The starting design is a 121-residue nanobody (VHH) directed at a CBM6 domain-containing protein from Streptosporangiales. The target sequence may represent a single domain of that protein.

Target sequence: MGAVPVVGEATAAPEGYVFAYQGSPTWVLVTMTAARRPDAYEVDLTTRDGRKVKLGNMTVQDGRGTWGATIPVAVHDILVLRFHTPGRDLLARFS

Starting nanobody: QVQLVESGGGLVQAGGSLRLSCAASGFTSSNYVAAWYRQAPGKEREWVAAIFSGGGPPRYADSVKGRFTISRDNAKNTVYLQMNSLKPEDTAVYYCNVLVPGAGFFIDPYWGQGTQVTVSA

Predicted complex (target, then binder):
């Protein structure tokens, strides 16, 4: 599984990447490289069968940052990670 | 080349404490997950704790929550596992694991050789 771009929902502009690692537990790592304000995000995951899982809150500094979480599903069950901010959302859509 | 060396294992009585260290060398990434796993005789390796380089909250297996604390010292490039209130069921070889985003956007796993923890009744 390669990295999945994090893009603005409205702009489709790349702002970072999600890396997923299938293990026990399964991990996601987020690297933001060109994030726009605001600097704080509430992160959730939607599975292919429609379940939504809160992963926690991410902050970045000067448009950059790393963050991670365990997830309760296999990598192939991930549909999308959504990063909620006031006024806009970002997303990383898994194929 | 990344090398991980665990230390701090030993024999301790139930209720006691140990602090494990995982010293990393050859490690240059600012984005990683560091974790501890353990394997008791006759059992599968199990995850214990993890810490993310970006400062997100550490994560713990239910069996160790409230007793174990994972931390890191970036200046020493070292990850720690403080183990308190140890029980005989904590007896295992403890392994350090680091997951690093690598070339081609894949994650490369690295493992140490392990340190033995033995908890006597």
């Amino acid at each position: 599984m390669g990295a999945v771009p994090v893009v603005g929902e409205a702009t489709a502009a790349p702002e970072g990447y999600v890396f997923a690692y299938q293990g026990s537990p399964t991990w996601v790592l987020v690297t933001m490289t060109a994030a726009r304000r605001p600097d704080a995000y509430e992160v959730d995951l939607t599975t292919r069968d429609g379940r939504k899982v809160k992963l926690g809150n991410m902050t970045v500094q000067d448009g950059r940052g790393t963050w991670g979480a365990t997830i309760p599903v296999a990598v192939h069950d991930i549909l999308v990670l959504r990063f909620h901010t006031p006024g806009r959302d970002l997303l990383a859509r898994f194929s | 080349q990344v090398q991980l060396v665990e230390s701090g294992g030993g024999l301790v009585q139930a209720g006691g404490s140990l602090r494990l260290s995982c010293a990393a060398s050859g490690f240059t990434s600012s984005n990683y997950v560091a974790a501890w796993y353990r394997q008791a005789p006759g059992k599968e390796r199990e995850w214990v704790a993890a810490i993310f380089s970006g400062g997100g909250p550490p994560r713990y297996a239910d069996s160790v929550k409230g007793r174990f604390t994972i931390s890191r010292d970036n200046a020493k490039n070292t990850v720690y596992l403080q183990m308190n209130s140890l029980k005989p069921e904590d007896t295992a070889v403890y392994y350090c694991n680091v997951l690093v985003p690598g070339a081609g956007f894949f994650i490369d796993p690295y493992w140490g050789q392990g340190t033995q923890v033995t908890v006597s009744a």

Residues are numbered sequentially along each chain, not by an antibody scheme. All structures here are computed, and the effect of each substitution is inferred from prediction, not measured.

The nanobody sits mainly against the target's strands. Its Val33, Trp47, Ala50 and Phe52 gather around target Trp27, while CDR2 hydrogen-bonds to target Thr66. CDR3 covers target Phe19 and Tyr21 and reaches the N-terminal loop. Each trial makes substitutions in the best design so far and is compared with it.

## Trial 1: p.Gly55Ser + p.Pro101Ala

Gly55 in CDR2 has no steady contact, while Pro101 in CDR3 rests against target Phe19 and Leu29. Predicted binding is stronger, and both substitutions are kept. Ser55 hydrogen-bonds to the backbone of target Thr66, including through its own backbone. Ala101 retains Phe19, and binder Ile107 takes up Leu29, though binder Phe105 loses target Gly2. Firmer anchoring of CDR2 is a plausible reason, but neither substitution is tested alone.

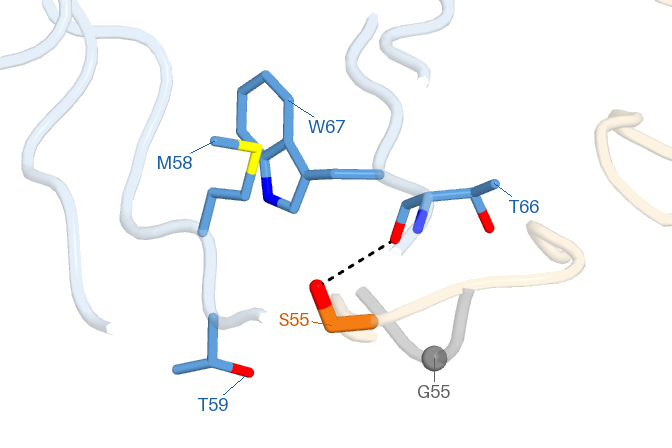
Close-up of p.Gly55Ser near target Thr59, Thr66 and Trp67, with the old side chain gray, the new one orange and the target's residues blue. Dashes in these pictures mark polar contacts in a single prediction; a bond that most other predictions lack is treated as absent in the text.

## Trial 2: p.Phe52Tyr

Phe52 in CDR2 nestles among target Trp27, Leu29, Gly68 and Ala69. With tyrosine, predicted affinity is far lower, and no reliable binding pose emerges. The only addition is a hydroxyl, so this snug, mostly nonpolar site probably lacks either room or a partner for it.

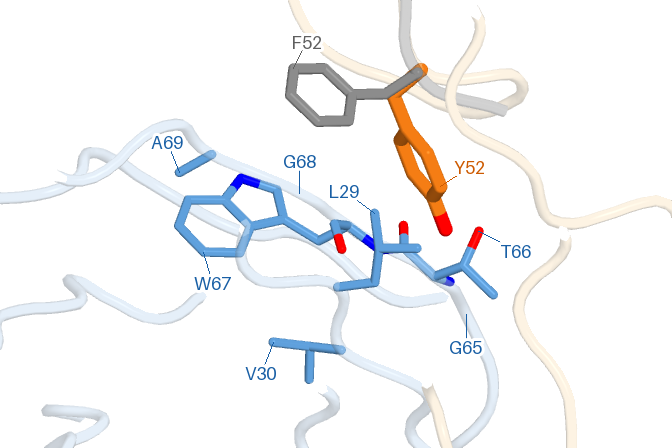
The p.Phe52Tyr variant laid onto the earlier pose, near target Leu29, Gly68 and Ala69.

## Trial 3: p.Asn31Glu + p.Leu99Met

Asn31 in CDR1 hydrogen-bonds to target Thr31 and touches target Thr66. Leu99 in CDR3 lies against target Tyr21 and Trp27. The modelled interaction gets weaker. Glu31 bonds to target Tyr17 and Thr31 but leaves Thr66, and Met99 keeps the leucine's partners. The binder gains contacts at target Ala69 and Thr70, yet its Trp47 and Ala50 lose Trp27, and its Phe105 loses a backbone bond to target Ala3. Those losses may outweigh the gains.

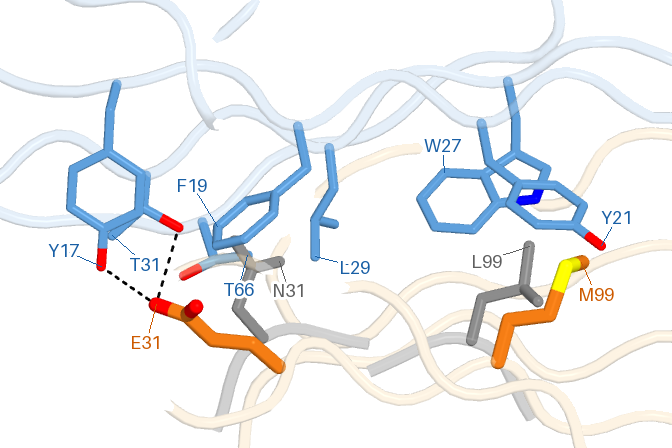
Close-up of p.Asn31Glu + p.Leu99Met with target Tyr17, Tyr21, Trp27 and Thr31.

## Trial 4: p.Tyr32Ile + p.Phe106Pro

Tyr32 in CDR1 grazes target Leu29, and Phe106 in CDR3 leans on target Met1 and Gly2. Predicted affinity decreases sharply, and the complex cannot be placed with confidence. Losing either aromatic ring could disturb the shape of its loop, though the two effects cannot be separated.

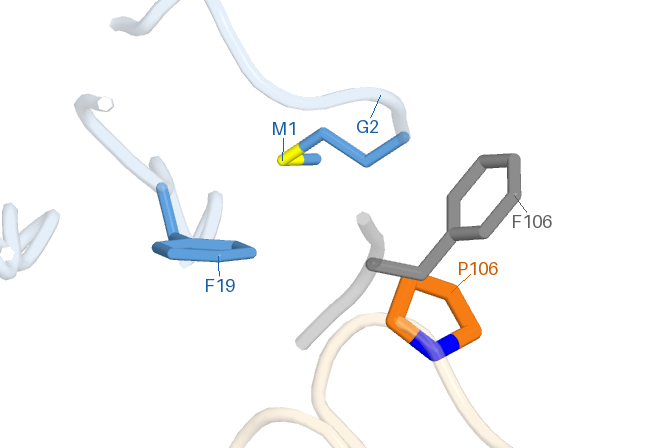
Close-up of p.Phe106Pro with target Met1, Gly2 and Phe19.

## Trial 5: p.Ser53Tyr + p.Ser55Trp

In CDR2, Ser53 lightly touches target Thr66, and Ser55 hydrogen-bonds to that residue's backbone. Predicted binding is much weaker, with no dependable pose. Large rings may keep the loop from approaching the target strand closely enough to bond.

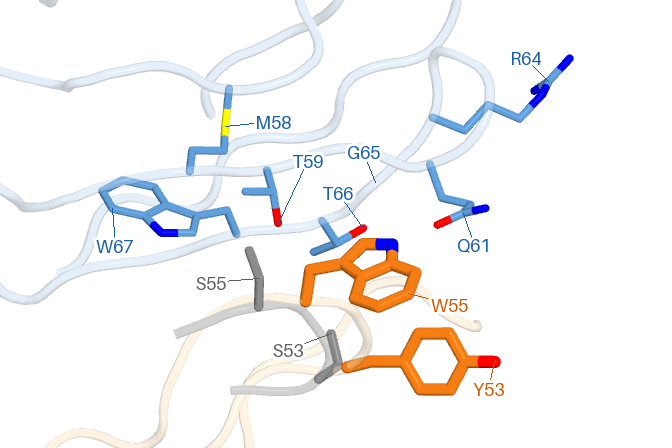
Close-up of p.Ser53Tyr + p.Ser55Trp with target Thr59, Gly65 and Thr66.

## Trial 6: p.Gly102Asn

Gly102 in CDR3 only brushes target Phe19. Predicted affinity increases, so the asparagine is carried forward. Its contact with Phe19 is just as faint, and binder Ile107 loses target Ala20, so the contacts do not explain the gain. Replacing a flexible glycine might steady the loop.

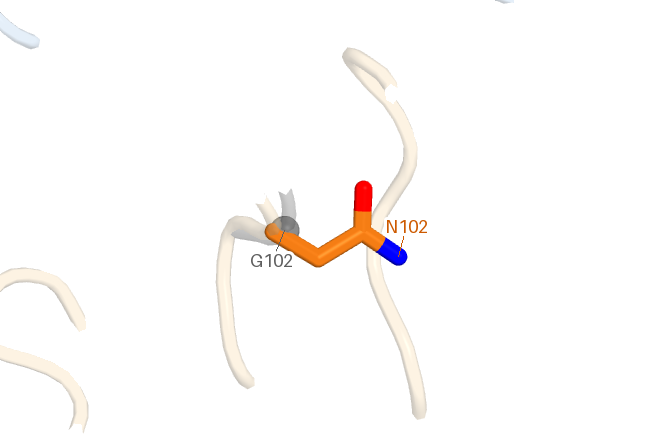
Close-up of p.Gly102Asn, with no target residue near enough to be drawn.

## Trial 7: p.Gly54Trp + p.Asn102Leu

Gly54 in CDR2 hydrogen-bonds through its backbone to target Thr66, while Asn102 in CDR3 skims target Phe19. The modelled interaction gets far weaker and has no well-defined pose. Tryptophan may crowd a turn that suits glycine, but the leucine could also contribute.

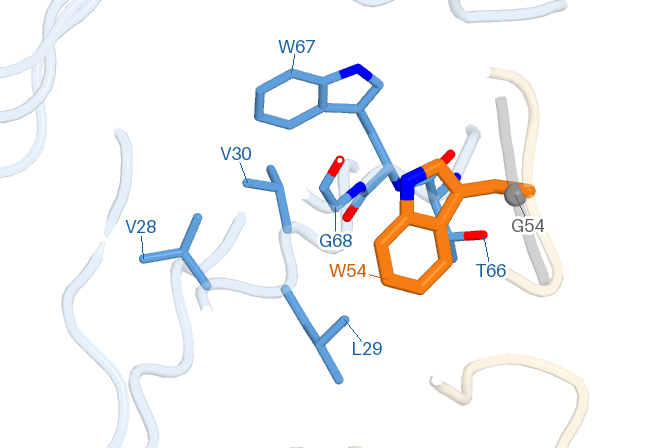
The p.Gly54Trp substitution laid onto the earlier pose, near target Leu29, Thr66 and Trp67.

## Trial 8: p.Gly56Thr + p.Phe106Trp

Gly56 in CDR2 is in marginal contact with target Trp67, and Phe106 in CDR3 lies against target Met1 and Gly2. Predicted affinity is much lower, and the nanobody adopts a different pose. Thr56 now meets target Tyr21 and bonds to the backbone of Gln22, while Trp106 grazes target Thr59, Gly65 and Thr66. One or both larger side chains probably fit the original arrangement poorly.

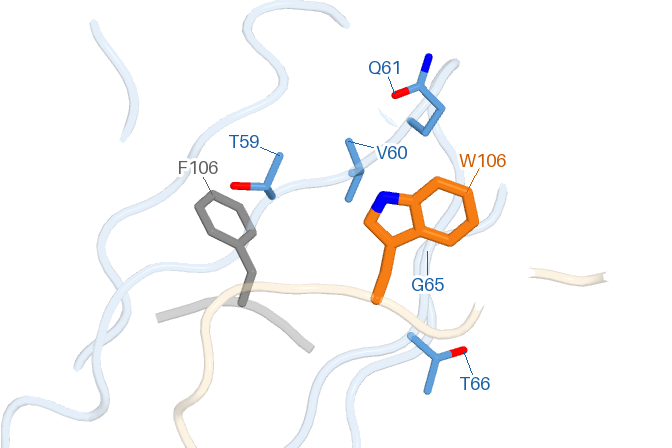
Close-up of p.Phe106Trp near target Thr59, Gly65 and Thr66, with the old binder laid onto the new pose.

## Trial 9: p.Phe105Ile

Phe105 in CDR3 contacts target Ala3, Tyr17 and Phe19 and shares a backbone hydrogen bond with Ala3. Isoleucine makes predicted binding far weaker. It keeps only a faint touch on Phe19, the pose shifts, and binder Ala35, Trp47 and Ala50 all lose target Trp27. The flat phenyl ring seems to hold CDR3 in place and so help position the whole nanobody.

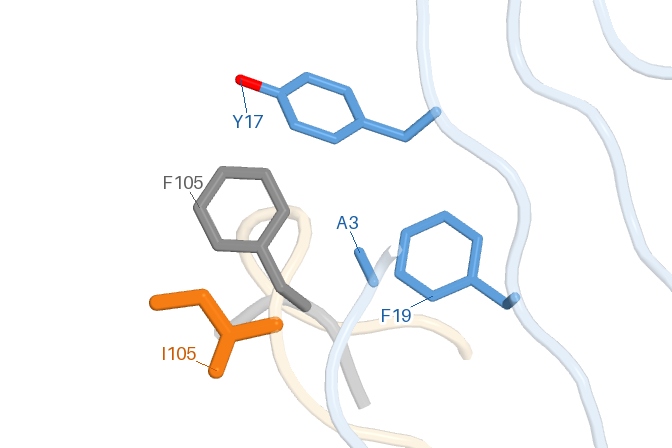
Close-up of p.Phe105Ile with target Ala3, Tyr17 and Phe19.

## Trial 10: p.Ser55Phe + p.Pro109Tyr

Ser55 in CDR2 pairs backbone to backbone with target Thr66, and Pro109 in CDR3 rests on target Tyr21. Predicted affinity falls steeply, leaving the pose uncertain. As in trial 5, a ring at position 55 may obstruct the backbone pairing, although here too it comes with a second substitution.

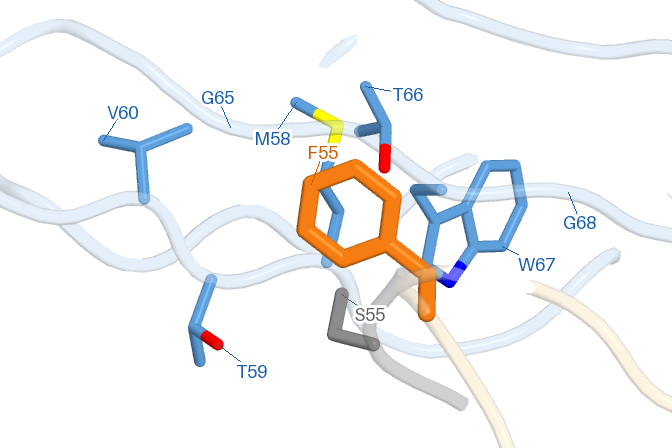
The p.Ser55Phe substitution laid onto the earlier pose, near target Thr59, Thr66 and Trp67.

## Trial 11: p.Gly56Ala + p.Arg59Glu

Both positions are in CDR2, where Gly56 brushes target Trp67 and Arg59 hydrogen-bonds to the backbone of target Leu55. Predicted affinity is higher, and this becomes the best design so far. Ala56 fits against target Trp67 and Gly68, while Glu59 lies against target Thr70 and bonds to its side chain and backbone. Binder Asn31 gains a bond to the backbone of target Val30, and binder Ser53 one to Thr66. A methyl group filling a small gap and a carboxylate accepting hydrogen bonds could both help.

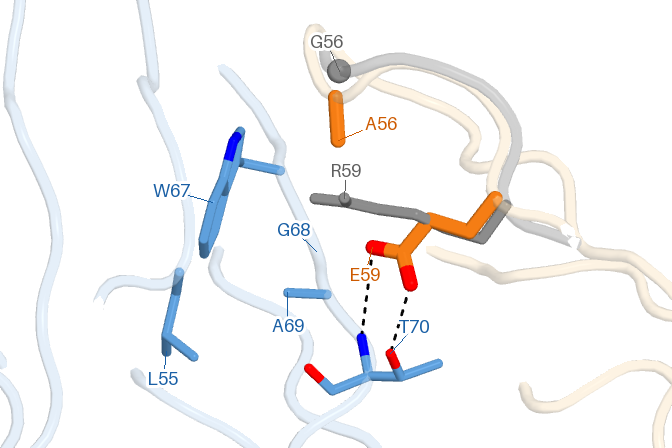
Close-up of p.Gly56Ala + p.Arg59Glu with target Leu55, Trp67, Gly68 and Thr70.

## Trial 12: p.Ile107Pro

Ile107 in CDR3 spans target Phe19, Tyr21 and Leu29. With proline there, the modelled interaction gets weaker. Pro107 makes no lasting contact, probably because its short ring cannot reach this hydrophobic patch and restricts the loop's backbone.

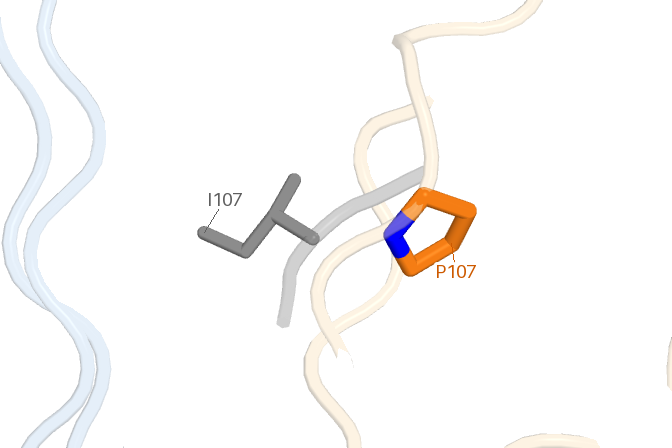
Close-up of p.Ile107Pro, with the old binder laid onto the new pose and no target residue near enough to be drawn.

## Trial 13: p.Phe52Leu + p.Ser53Phe

In CDR2, Phe52 sits among target Trp27, Leu29, Gly68 and Ala69, and Ser53 hydrogen-bonds to target Thr66. Predicted binding is far weaker, and no trustworthy pose is found. Leucine may underfill the site at 52, while phenylalanine at 53 adds bulk and removes a hydroxyl. Either could be responsible.

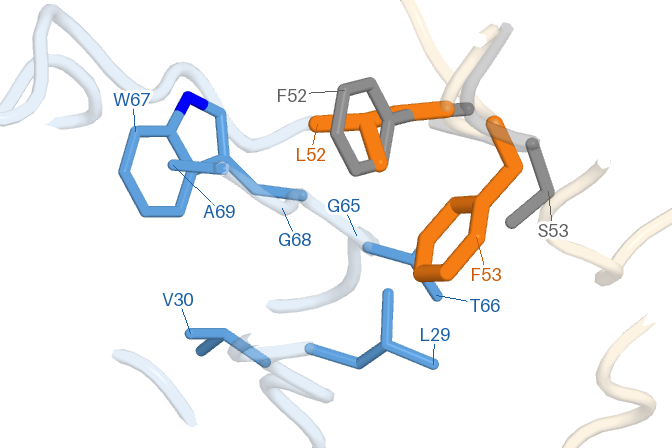
The p.Phe52Leu + p.Ser53Phe variant laid onto the earlier pose, near target Leu29, Thr66 and Gly68.

## Trial 14: p.Ser53Leu + p.Phe105Tyr

Ser53 in CDR2 bonds to target Thr66, while Phe105 in CDR3 engages target Ala3, Tyr17 and Phe19. Predicted affinity decreases greatly, and the nanobody's placement becomes unreliable. Leucine cannot make the serine's side-chain bond, and the tyrosine hydroxyl may not fit, so the cause remains ambiguous.

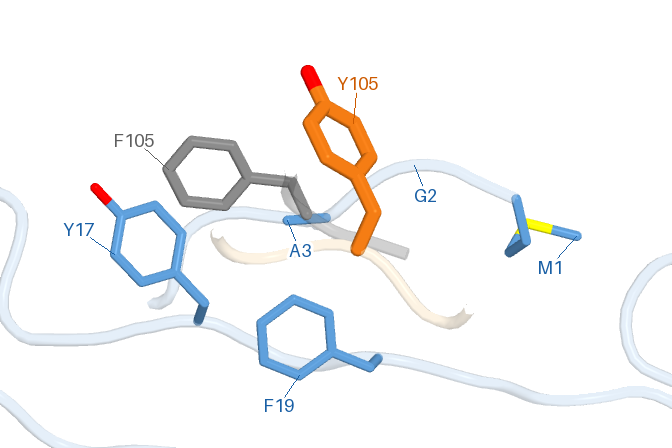
Close-up of p.Phe105Tyr with target Ala3, Tyr17 and Phe19.

## Trial 15: p.Ala101Leu

Ala101 in CDR3 touches target Phe19. Predicted affinity is lower with leucine. Leu101 still meets Phe19, and binder Phe106 gains target Leu29, so lost contacts are not the explanation. The larger side chain may strain the loop's fit.

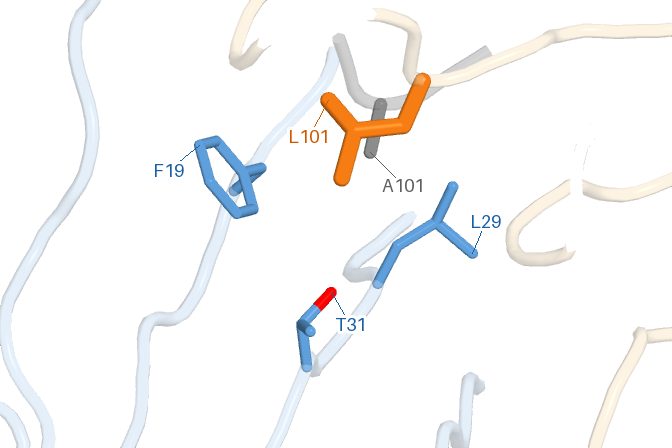
Close-up of p.Ala101Leu with target Phe19, Leu29 and Thr31.

## Trial 16: p.Val33Ile + p.Ala56Tyr

Val33 in CDR1 contacts target Trp27 and Leu29, and Ala56 in CDR2 lies against target Trp67 and Gly68. The modelled interaction gets much weaker, without a credible pose. Both substitutions enlarge residues already touching the target, and the tyrosine seems the likelier to clash.

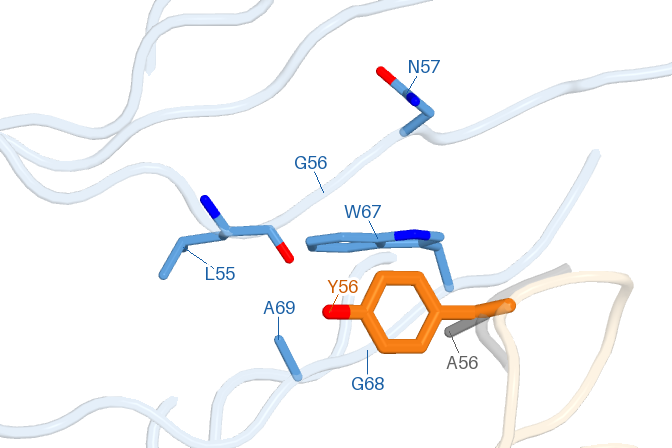
The p.Ala56Tyr substitution laid onto the earlier pose, near target Trp67, Gly68 and Ala69.

## Trial 17: p.Gly54Ile + p.Ile107Leu

The backbone of Gly54 in CDR2 bonds to target Thr66, and Ile107 in CDR3 covers target Phe19, Tyr21 and Leu29. Predicted binding is much weaker, and the pose is unresolved. Together with trial 7, this suggests little tolerance for bulk at 54, but the leucine's different branching may matter too.

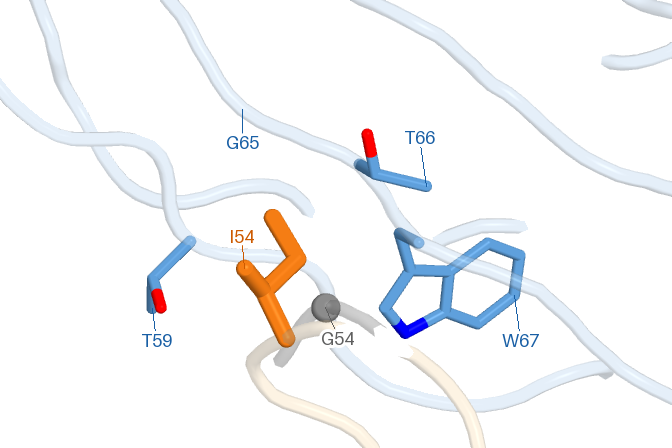
Close-up of p.Gly54Ile with target Thr59, Gly65 and Thr66.

## Trial 18: p.Ser55Ala + p.Pro109Ser

Ser55 in CDR2 hydrogen-bonds to the backbones of target Thr59 and Thr66, while Pro109 in CDR3 touches target Tyr21. Predicted affinity decreases. Ser109 still reaches Tyr21, but Ala55 only skims the two threonines. Binder Asn31 also loses its bond to target Val30, and binder Ala56 loses target Gly68. The missing hydroxyl at 55 plausibly loosens CDR2, though losing the rigid proline may add to the effect.

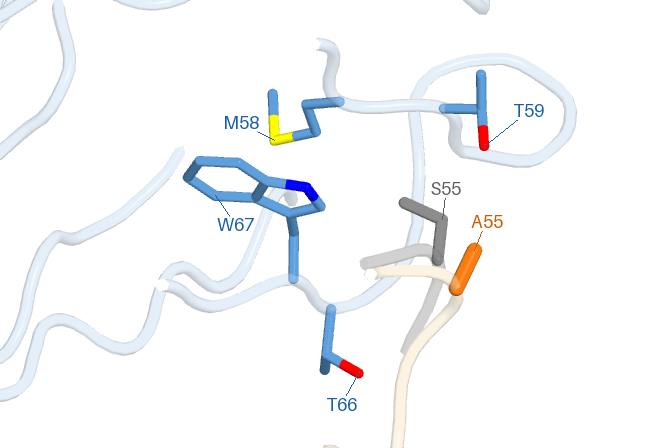
Close-up of p.Ser55Ala with target Thr59, Thr66 and Trp67.

## Trial 19: p.Ala56Trp

Ala56 in CDR2 sits against target Trp67 and Gly68. Tryptophan leaves predicted affinity far lower and the complex without a reliable pose. Since it is the only substitution, it supports the inference from trials 8 and 16 that this gap holds little more than a methyl group.

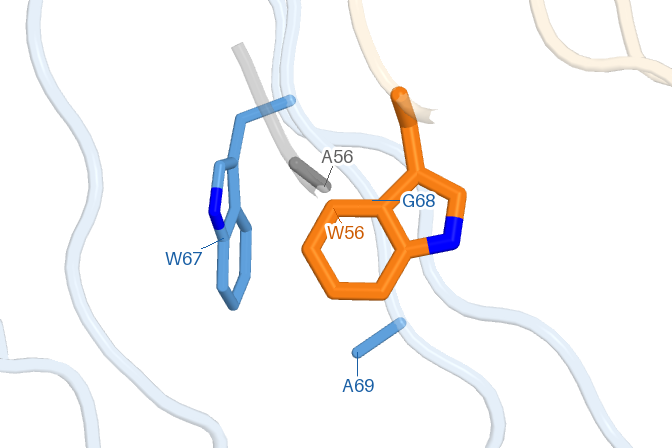
Close-up of p.Ala56Trp with target Trp67, Gly68 and Ala69.

## The resulting design

The best design overall comes from trial 11 and carries p.Gly55Ser + p.Gly56Ala + p.Arg59Glu + p.Pro101Ala + p.Gly102Asn. Its predicted binding is far stronger than that of the starting design, and its interface is modelled with confidence.

Final nanobody: QVQLVESGGGLVQAGGSLRLSCAASGFTSSNYVAAWYRQAPGKEREWVAAIFSGSAPPEYADSVKGRFTISRDNAKNTVYLQMNSLKPEDTAVYYCNVLVANAGFFIDPYWGQGTQVTVSA

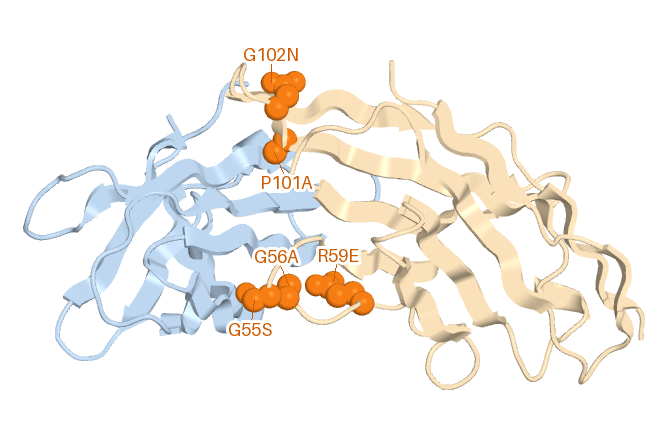
The whole final complex, with the target pale blue, the binder pale orange and the side chains that differ from the start as orange spheres.

## What this target wants from a binder

The predictions favor close nonpolar cover of target Trp27 and Leu29, supplied by binder Val33, Ala35, Trp47, Ala50 and Phe52. Around target Phe19 and Tyr21, they favor Phe105 and Ile107 in CDR3, supported by Leu99, a small Ala101 and Pro109. Asparagine is preferred to glycine at binder position 102, for reasons the contacts leave open.

Along the target strand from Thr66 to Thr70, the predictions favor a compact CDR2 that can hydrogen-bond: serine at 53 and 55, glycine at 54, alanine at 56 and glutamate at 59. Much of this evidence comes from paired substitutions, so the pattern is firmer than any individual choice.

Bulky side chains at binder positions 53 to 56 are best avoided, since every variant carrying one has much weaker predicted binding. Single substitutions also argue against tyrosine at 52, leucine at 101, isoleucine at 105 and proline at 107.